# Side-chain choices in a minibinder against an armadillo repeat protein

The target is an armadillo repeat-containing protein from jawed vertebrates, or possibly one domain of it: MSSGRSRFPGPDRFEYLQALVTEFQDTDSTDAKEQVLANLANFSYDPGNMEDLRTLQVTELFLDMLTEESENLVEFGIGGLCNLSVDPACRDQILESDGIALVTGCLSSRREETVLSAIGTLMNLARGAGPRAGSSPRERLTDPAVLQCMLRFSLSHSTRLRNLACVFLQDCCTPAQVERAQRQLQDCTQTALGIPLPQD

The starting design is an 81-residue minibinder: GKRLEMLKSAYYLSAGVLRQKLKDEETIEEFHNFVKRYRKGELNFEEIEAFLRYIEKILKKAKTKYPLRILRKAMKLFGIN

Predicted starting complex, target first:
Amino acid sequence: MSSGRSRFPGPDRFEYLQALVTEFQDTDSTDAKEQVLANLANFSYDPGNMEDLRTLQVTELFLDMLTEESENLVEFGIGGLCNLSVDPACRDQILESDGIALVTGCLSSRREETVLSAIGTLMNLARGAGPRAGSSPRERLTDPAVLQCMLRFSLSHSTRLRNLACVFLQDCCTPAQVERAQRQLQDCTQTALGIPLPQD
Amino acid sequence: GKRLEMLKSAYYLSAGVLRQKLKDEETIEEFHNFVKRYRKGELNFEEIEAFLRYIEKILKKAKTKYPLRILRKAMKLFGIN
């Protein structure tokens, strides 16, 4: 006879998420943090969980991970943010928490998966900001430093990275912004070393 | 809007600590009623500040990190330092 009526999934999913968030802040073990964070990121794939995750401020928790020393915590954090950023209210939470700067910092990661998730998050944030230049979030998303990173990625040997960076430049930037960033990147390269960027 | 959503976030995160770490269902009910009264416009600034600082003290003594930060974020939206 099963005593495990609570073993059937159901209406206490919010309480489970609440307990995960509580456990995450209490543990000192990096391995345990990584396990809990991976679980939270997995819940972010299902649109049905967005309200619960937003209410528990999980976007803030993922943002906290982006400056951690553990590359796994950073990767899980940015992966979760990428998933959550499809939701308009979660995008607002990211923007309110200075999330553009934190996500942009992930573009310098040595892990391709982290960089891909960062680009995806920035693309989703740009979708929410609309096409108009000059709004604070849109202006930061099209900052010359960000566009220069995307231009470098668009020349990458990695097909995934190259393709996603090209989509960002095509969909989230104006041709004038891209041309300006290209000139700035070429001028910087010639001024500094006189050596062109690596080509395939 | 934003104040109410952040109060609800602070409530649920505080409730997790209050239930699991402190076994303090009475304070959970007090916070629930506080949010309810706020929605109805029944609280002045002094009552809001006093209650949020009361919860802040409890969360600080429990040595929470994340629930306390979210509570303080809510307090900042109300102009409470």

The target site is mostly helical. It combines nonpolar side chains (F14, V21, L56, L61), polar ones (Q18, T22, Q25, T55 and the loop residue Q57) and acidic ones (D26, E60, D64). The binder faces it with helices 1 and 4.

All structures and effects on binding described here are inferred by computation, not observed in experiments. Each mutant makes one substitution in the reference, the best design up to that point.

## 1. What does P67T do in binder helix 4?

Predicted binding is much stronger. Proline only rests against target Q25, whereas threonine hydrogen-bonds to it through both backbone and side chain. Proline has neither a backbone NH nor a hydroxyl, which may explain the gap. Binder L13, Y66 and K73 also gain packing against target V21, Q25 and E60, respectively. P67T is carried forward.

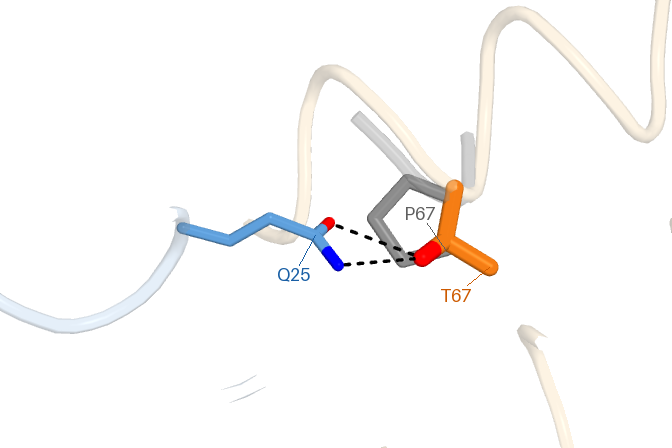
P67T beside target Q25, with the old side chain in gray, the new one in orange and the target in blue. These views use one predicted model apiece and draw its polar contacts as dashes; the text follows the consensus of the predictions, so the two can differ.

## 2. What happens when Y66F removes a hydroxyl?

The modelled interface improves. In helix 4, phenylalanine keeps tyrosine's packing against target V21, Q25, Q57, E60 and L61 but gives up hydrogen bonds to the backbone of target L56 and Q57. Binder K73 also stops packing against target E60. The hydroxyl's bonds may not have repaid the cost of taking it out of water. Y66F joins the reference.

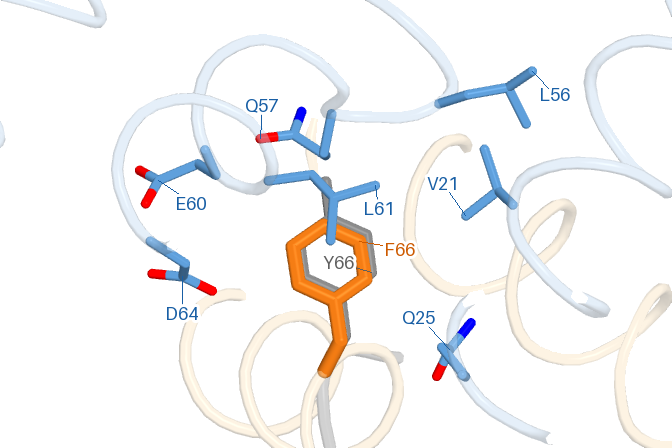
Y66F among target V21, Q25, L56, Q57, E60 and L61.

## 3. How does Q20L fare in helix 1?

Predicted binding is about the same. Leucine lies against target A19 and T22 just as glutamine does, so a more hydrophobic side chain seems to add little here. The reference keeps Q20.

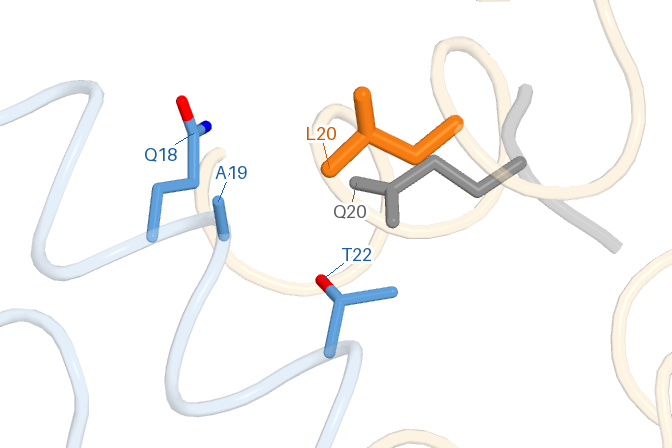
Q20L near target Q18, A19 and T22.

## 4. What follows when T67S removes a methyl group?

The calculation has no clear preference. Serine reproduces both of threonine's hydrogen bonds to target Q25, suggesting that these matter more than the methyl group. T67 stays in the binder.

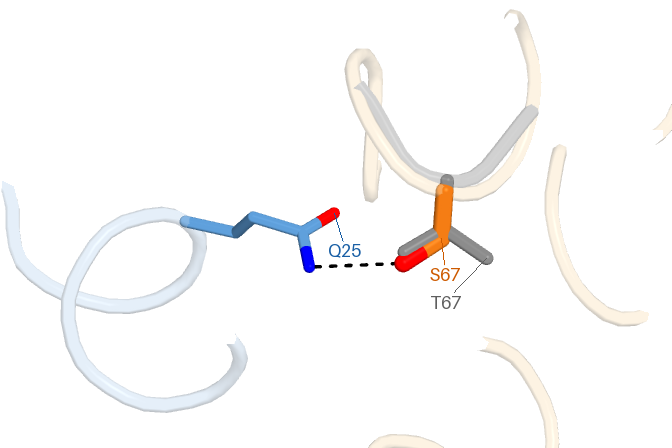
T67S next to target Q25.

## 5. What comes of adding a ring with L13F?

This mutant is expected to be a far weaker binder. Leucine, in helix 1, nestles against target V21, L56 and Q57. With phenylalanine, the binder cannot be placed reliably, so its new contacts are unknown. The ring may simply be too large for the space.

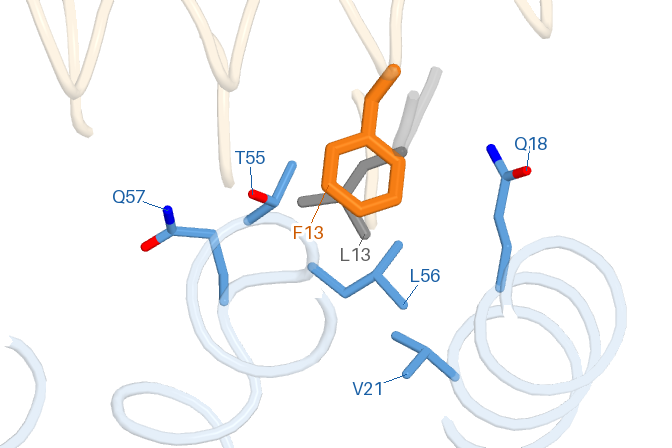
L13F with target Q18, V21, T55, L56 and Q57.

## 6. How does R69N, which removes a charge, compare?

The modelled interface is about as good as before. Arginine in helix 4 forms salt bridges with target E60 and D64, while asparagine makes no lasting contact. Binder I70 gains packing against target E60, which might compensate, though the contacts do not fully explain the result. The reference is unchanged.

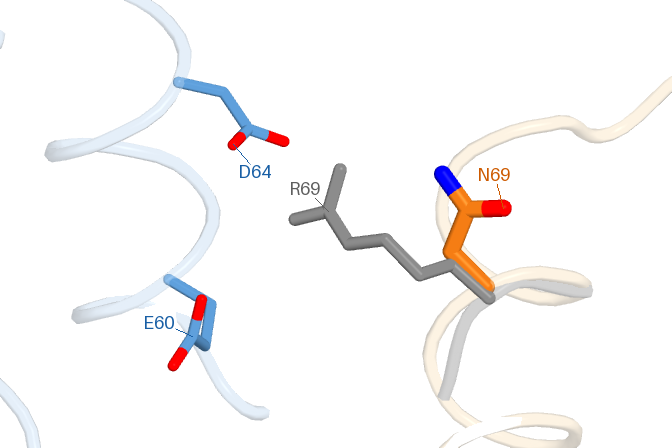
R69N opposite target E60 and D64.

## 7. What does a polar ring bring in F66H?

The mutant is predicted to bind more weakly. Histidine hydrogen-bonds to the backbone of target L56 and Q57, and its own backbone bonds to target Q25, which binder T64 now also touches. However, the ring loses its packing against target V21 and E60. As with tyrosine, polar bonds seem less useful here than a wholly nonpolar ring.

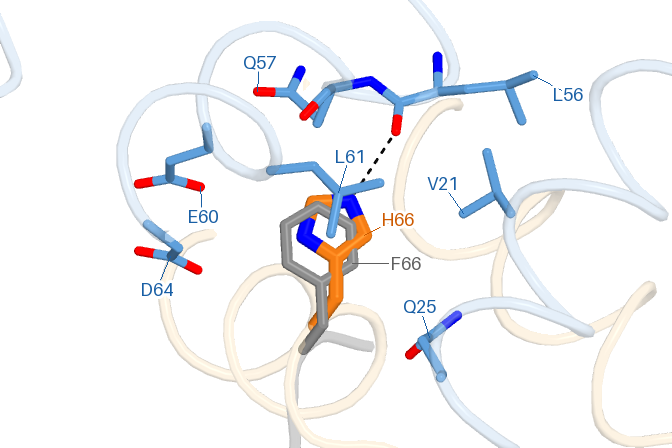
F66H amid target V21, Q25, L56, Q57, E60 and L61.

## 8. What is the effect of E25N in binder helix 2?

Predicted binding hardly moves. Neither glutamate nor asparagine stays in contact with the target, which probably explains why the charge makes little difference. The substitution is not kept.

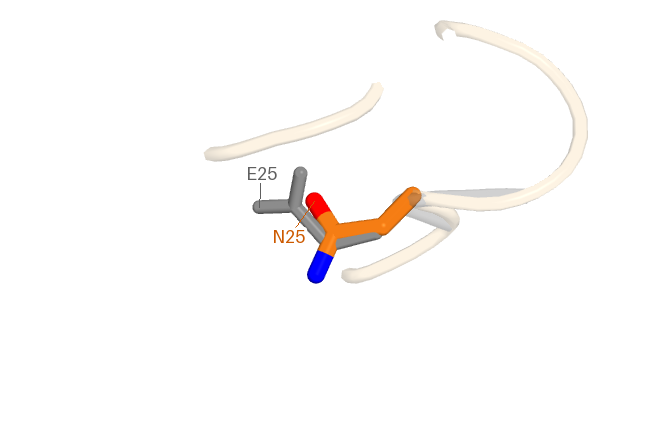
E25N on the binder, with no target residue near enough to draw.

## 9. How does the site respond to L13Q?

The modelled interface deteriorates sharply. Glutamine still touches target L56 and adds a hydrogen bond to its backbone, but leucine's contacts with target V21 and Q57 disappear. An amide is probably a poor replacement for hydrocarbon in this largely nonpolar spot.

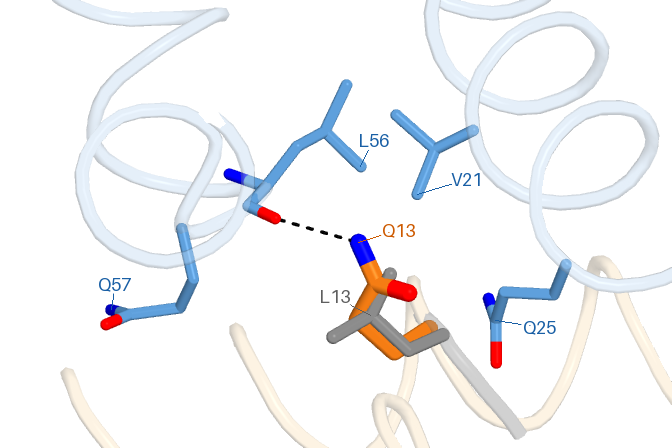
L13Q beside target V21, Q25, L56 and Q57.

## 10. What happens when S9Q lengthens a helix 1 side chain?

The substitution is disfavored by the calculation. Serine hydrogen-bonds to target Q57 and to the backbone of target T55. Glutamine preserves the bond and packing with Q57 but merely leans on T55. The short hydroxyl appears better placed to meet that backbone.

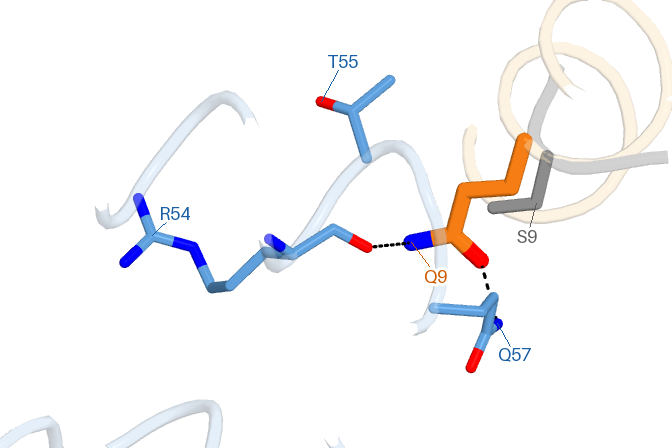
S9Q alongside target R54, T55 and Q57.

## 11. What does the positive charge of Q20K do?

Predicted binding stays roughly level. Lysine keeps the contact with target T22, loses the one with A19 and forms salt bridges with target E23 and D26. Surface ion pairs compete with water, which may be why they bring no net gain. Q20 remains in the reference.

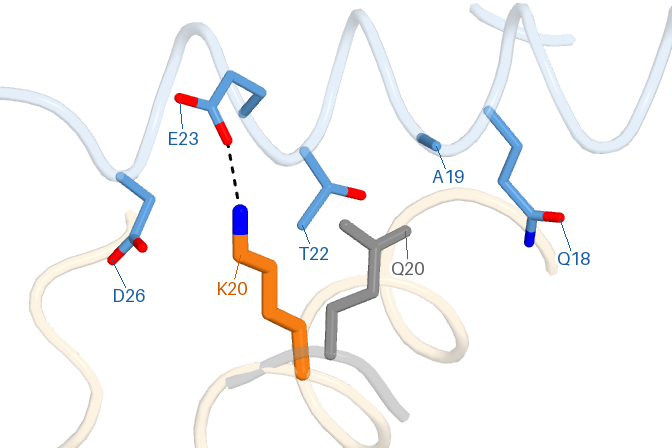
Q20K near target A19, T22, E23 and D26.

## 12. What results when G16N adds a side chain to helix 1?

Predicted binding is much weaker. Glycine only grazes target Q18 and T22. Asparagine presses against Q18 and hydrogen-bonds to its backbone and to T22, but binder Q20 loses contact with target A19 and T22. The added bulk plausibly holds the helices apart, outweighing the new bonds.

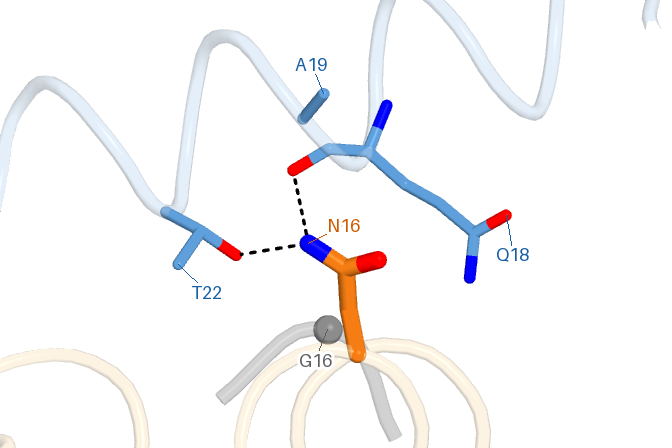
G16N facing target Q18, A19 and T22.

## 13. How does R69K, an exchange of basic residues, turn out?

This mutant is predicted to bind more tightly. Lysine retains the salt bridges to target E60 and D64 and also packs against E60, while the backbone of binder F66 gains a hydrogen bond to target Q25. Since asparagine roughly matches arginine, the advantage probably reflects lysine's fit more than charge alone. R69K enters the reference.

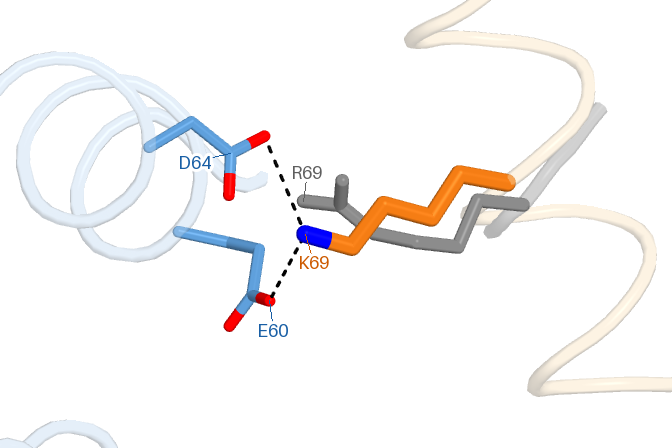
R69K with target E60 and D64.

## 14. What if T67Q exchanges a hydroxyl for an amide?

The calculation strongly disfavors it. Glutamine touches target Q25 but makes neither of threonine's hydrogen bonds. Taken with proline and serine, this suggests that the position needs a short side chain bearing a hydroxyl.

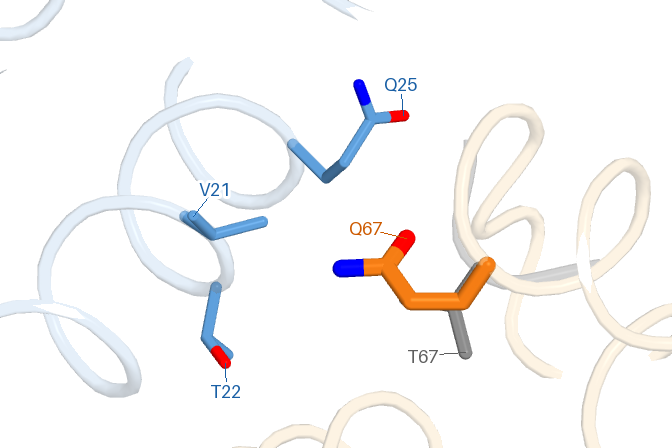
T67Q beside target V21, T22 and Q25.

## 15. What follows when S9T adds a methyl group?

The mutant is expected to be a much weaker binder. Threonine keeps the bond to the backbone of target T55 and still touches target Q57, but no longer hydrogen-bonds to it. Binder L13 loses its contact with Q57 too. The branch may disturb the close fit around this loop residue.

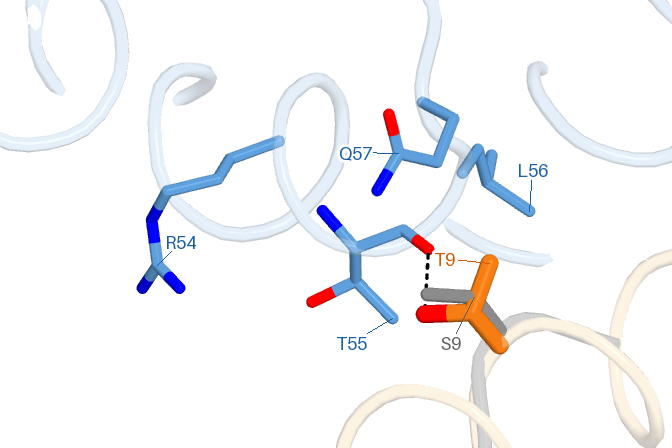
S9T next to target R54, T55, L56 and Q57.

## 16. How does Q20K fare now that the binder carries K69?

Predicted binding is again essentially unchanged. Of glutamine's contacts with target A19 and T22, lysine keeps only T22, this time without salt bridges. The backbone bond from binder F66 to target Q25 is also lost, apparently at little cost. The substitution is not adopted.

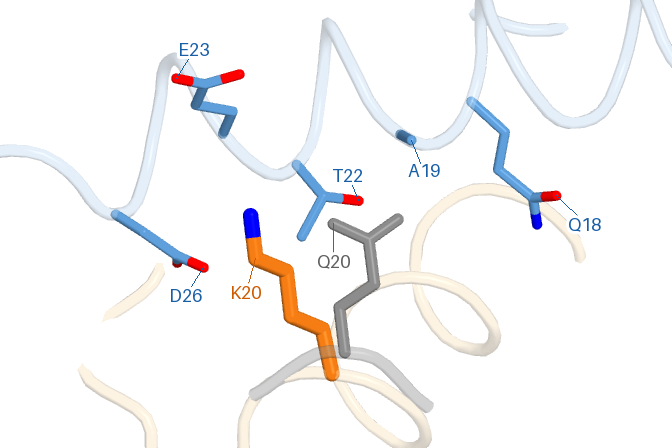
Q20K with target Q18, A19, T22, E23 and D26.

## 17. What does shortening the side chain with K69A do?

The modelled interface deteriorates. Alanine loses the packing against target E60 and the salt bridges to E60 and D64, and binder F66 loses its backbone bond to target Q25. It is presumably too short to supply what lysine offers, so K69 stays.

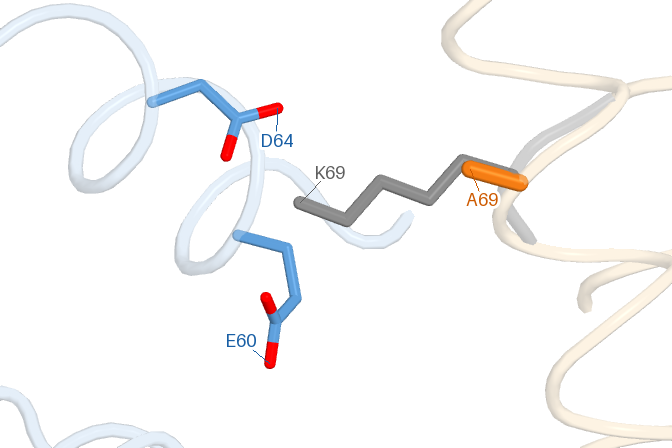
K69A opposite target E60 and D64.

## Which design ranks highest, and what does this target want?

The best design combines P67T, Y66F and R69K and is predicted to bind far more tightly than the start: GKRLEMLKSAYYLSAGVLRQKLKDEETIEEFHNFVKRYRKGELNFEEIEAFLRYIEKILKKAKTKFTLKILRKAMKLFGIN

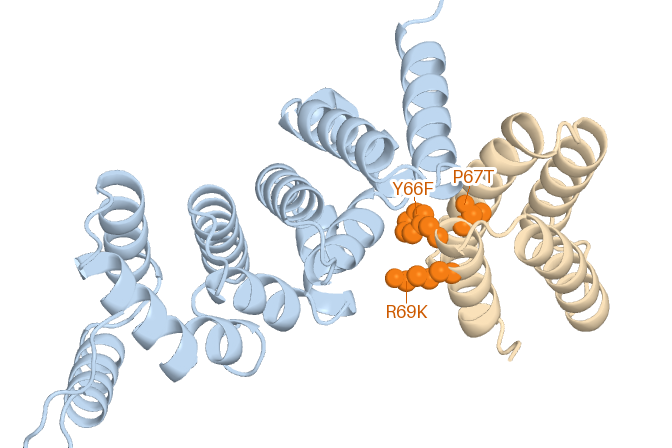
The final complex, with the target in pale blue, the binder in pale orange and the side chains changed by P67T, Y66F and R69K as orange spheres.

In binder helix 1, the predictions favor a close fit: serine at 9 for hydrogen bonds to target T55 and Q57, leucine at 13 against target V21 and L56, and glycine at 16. Binder Y12 contacts target F14, Q18 and T55, and binder K21 pairs with target D26, though neither position is varied here.

In helix 4, they favor a nonpolar aromatic ring at 66, threonine or serine at 67 to bond with target Q25, and lysine at 69 facing target E60 and D64. Binder I70 and K73, also unvaried, add contacts with target E60. Binder positions 20 and 25 tolerate the substitutions tried.

The predictions argue against extra bulk at binder positions 9 and 16, phenylalanine or glutamine at 13, polar rings at 66, proline or glutamine at 67, and alanine at 69. They also suggest that a new hydrogen bond at this site seldom makes up for lost packing.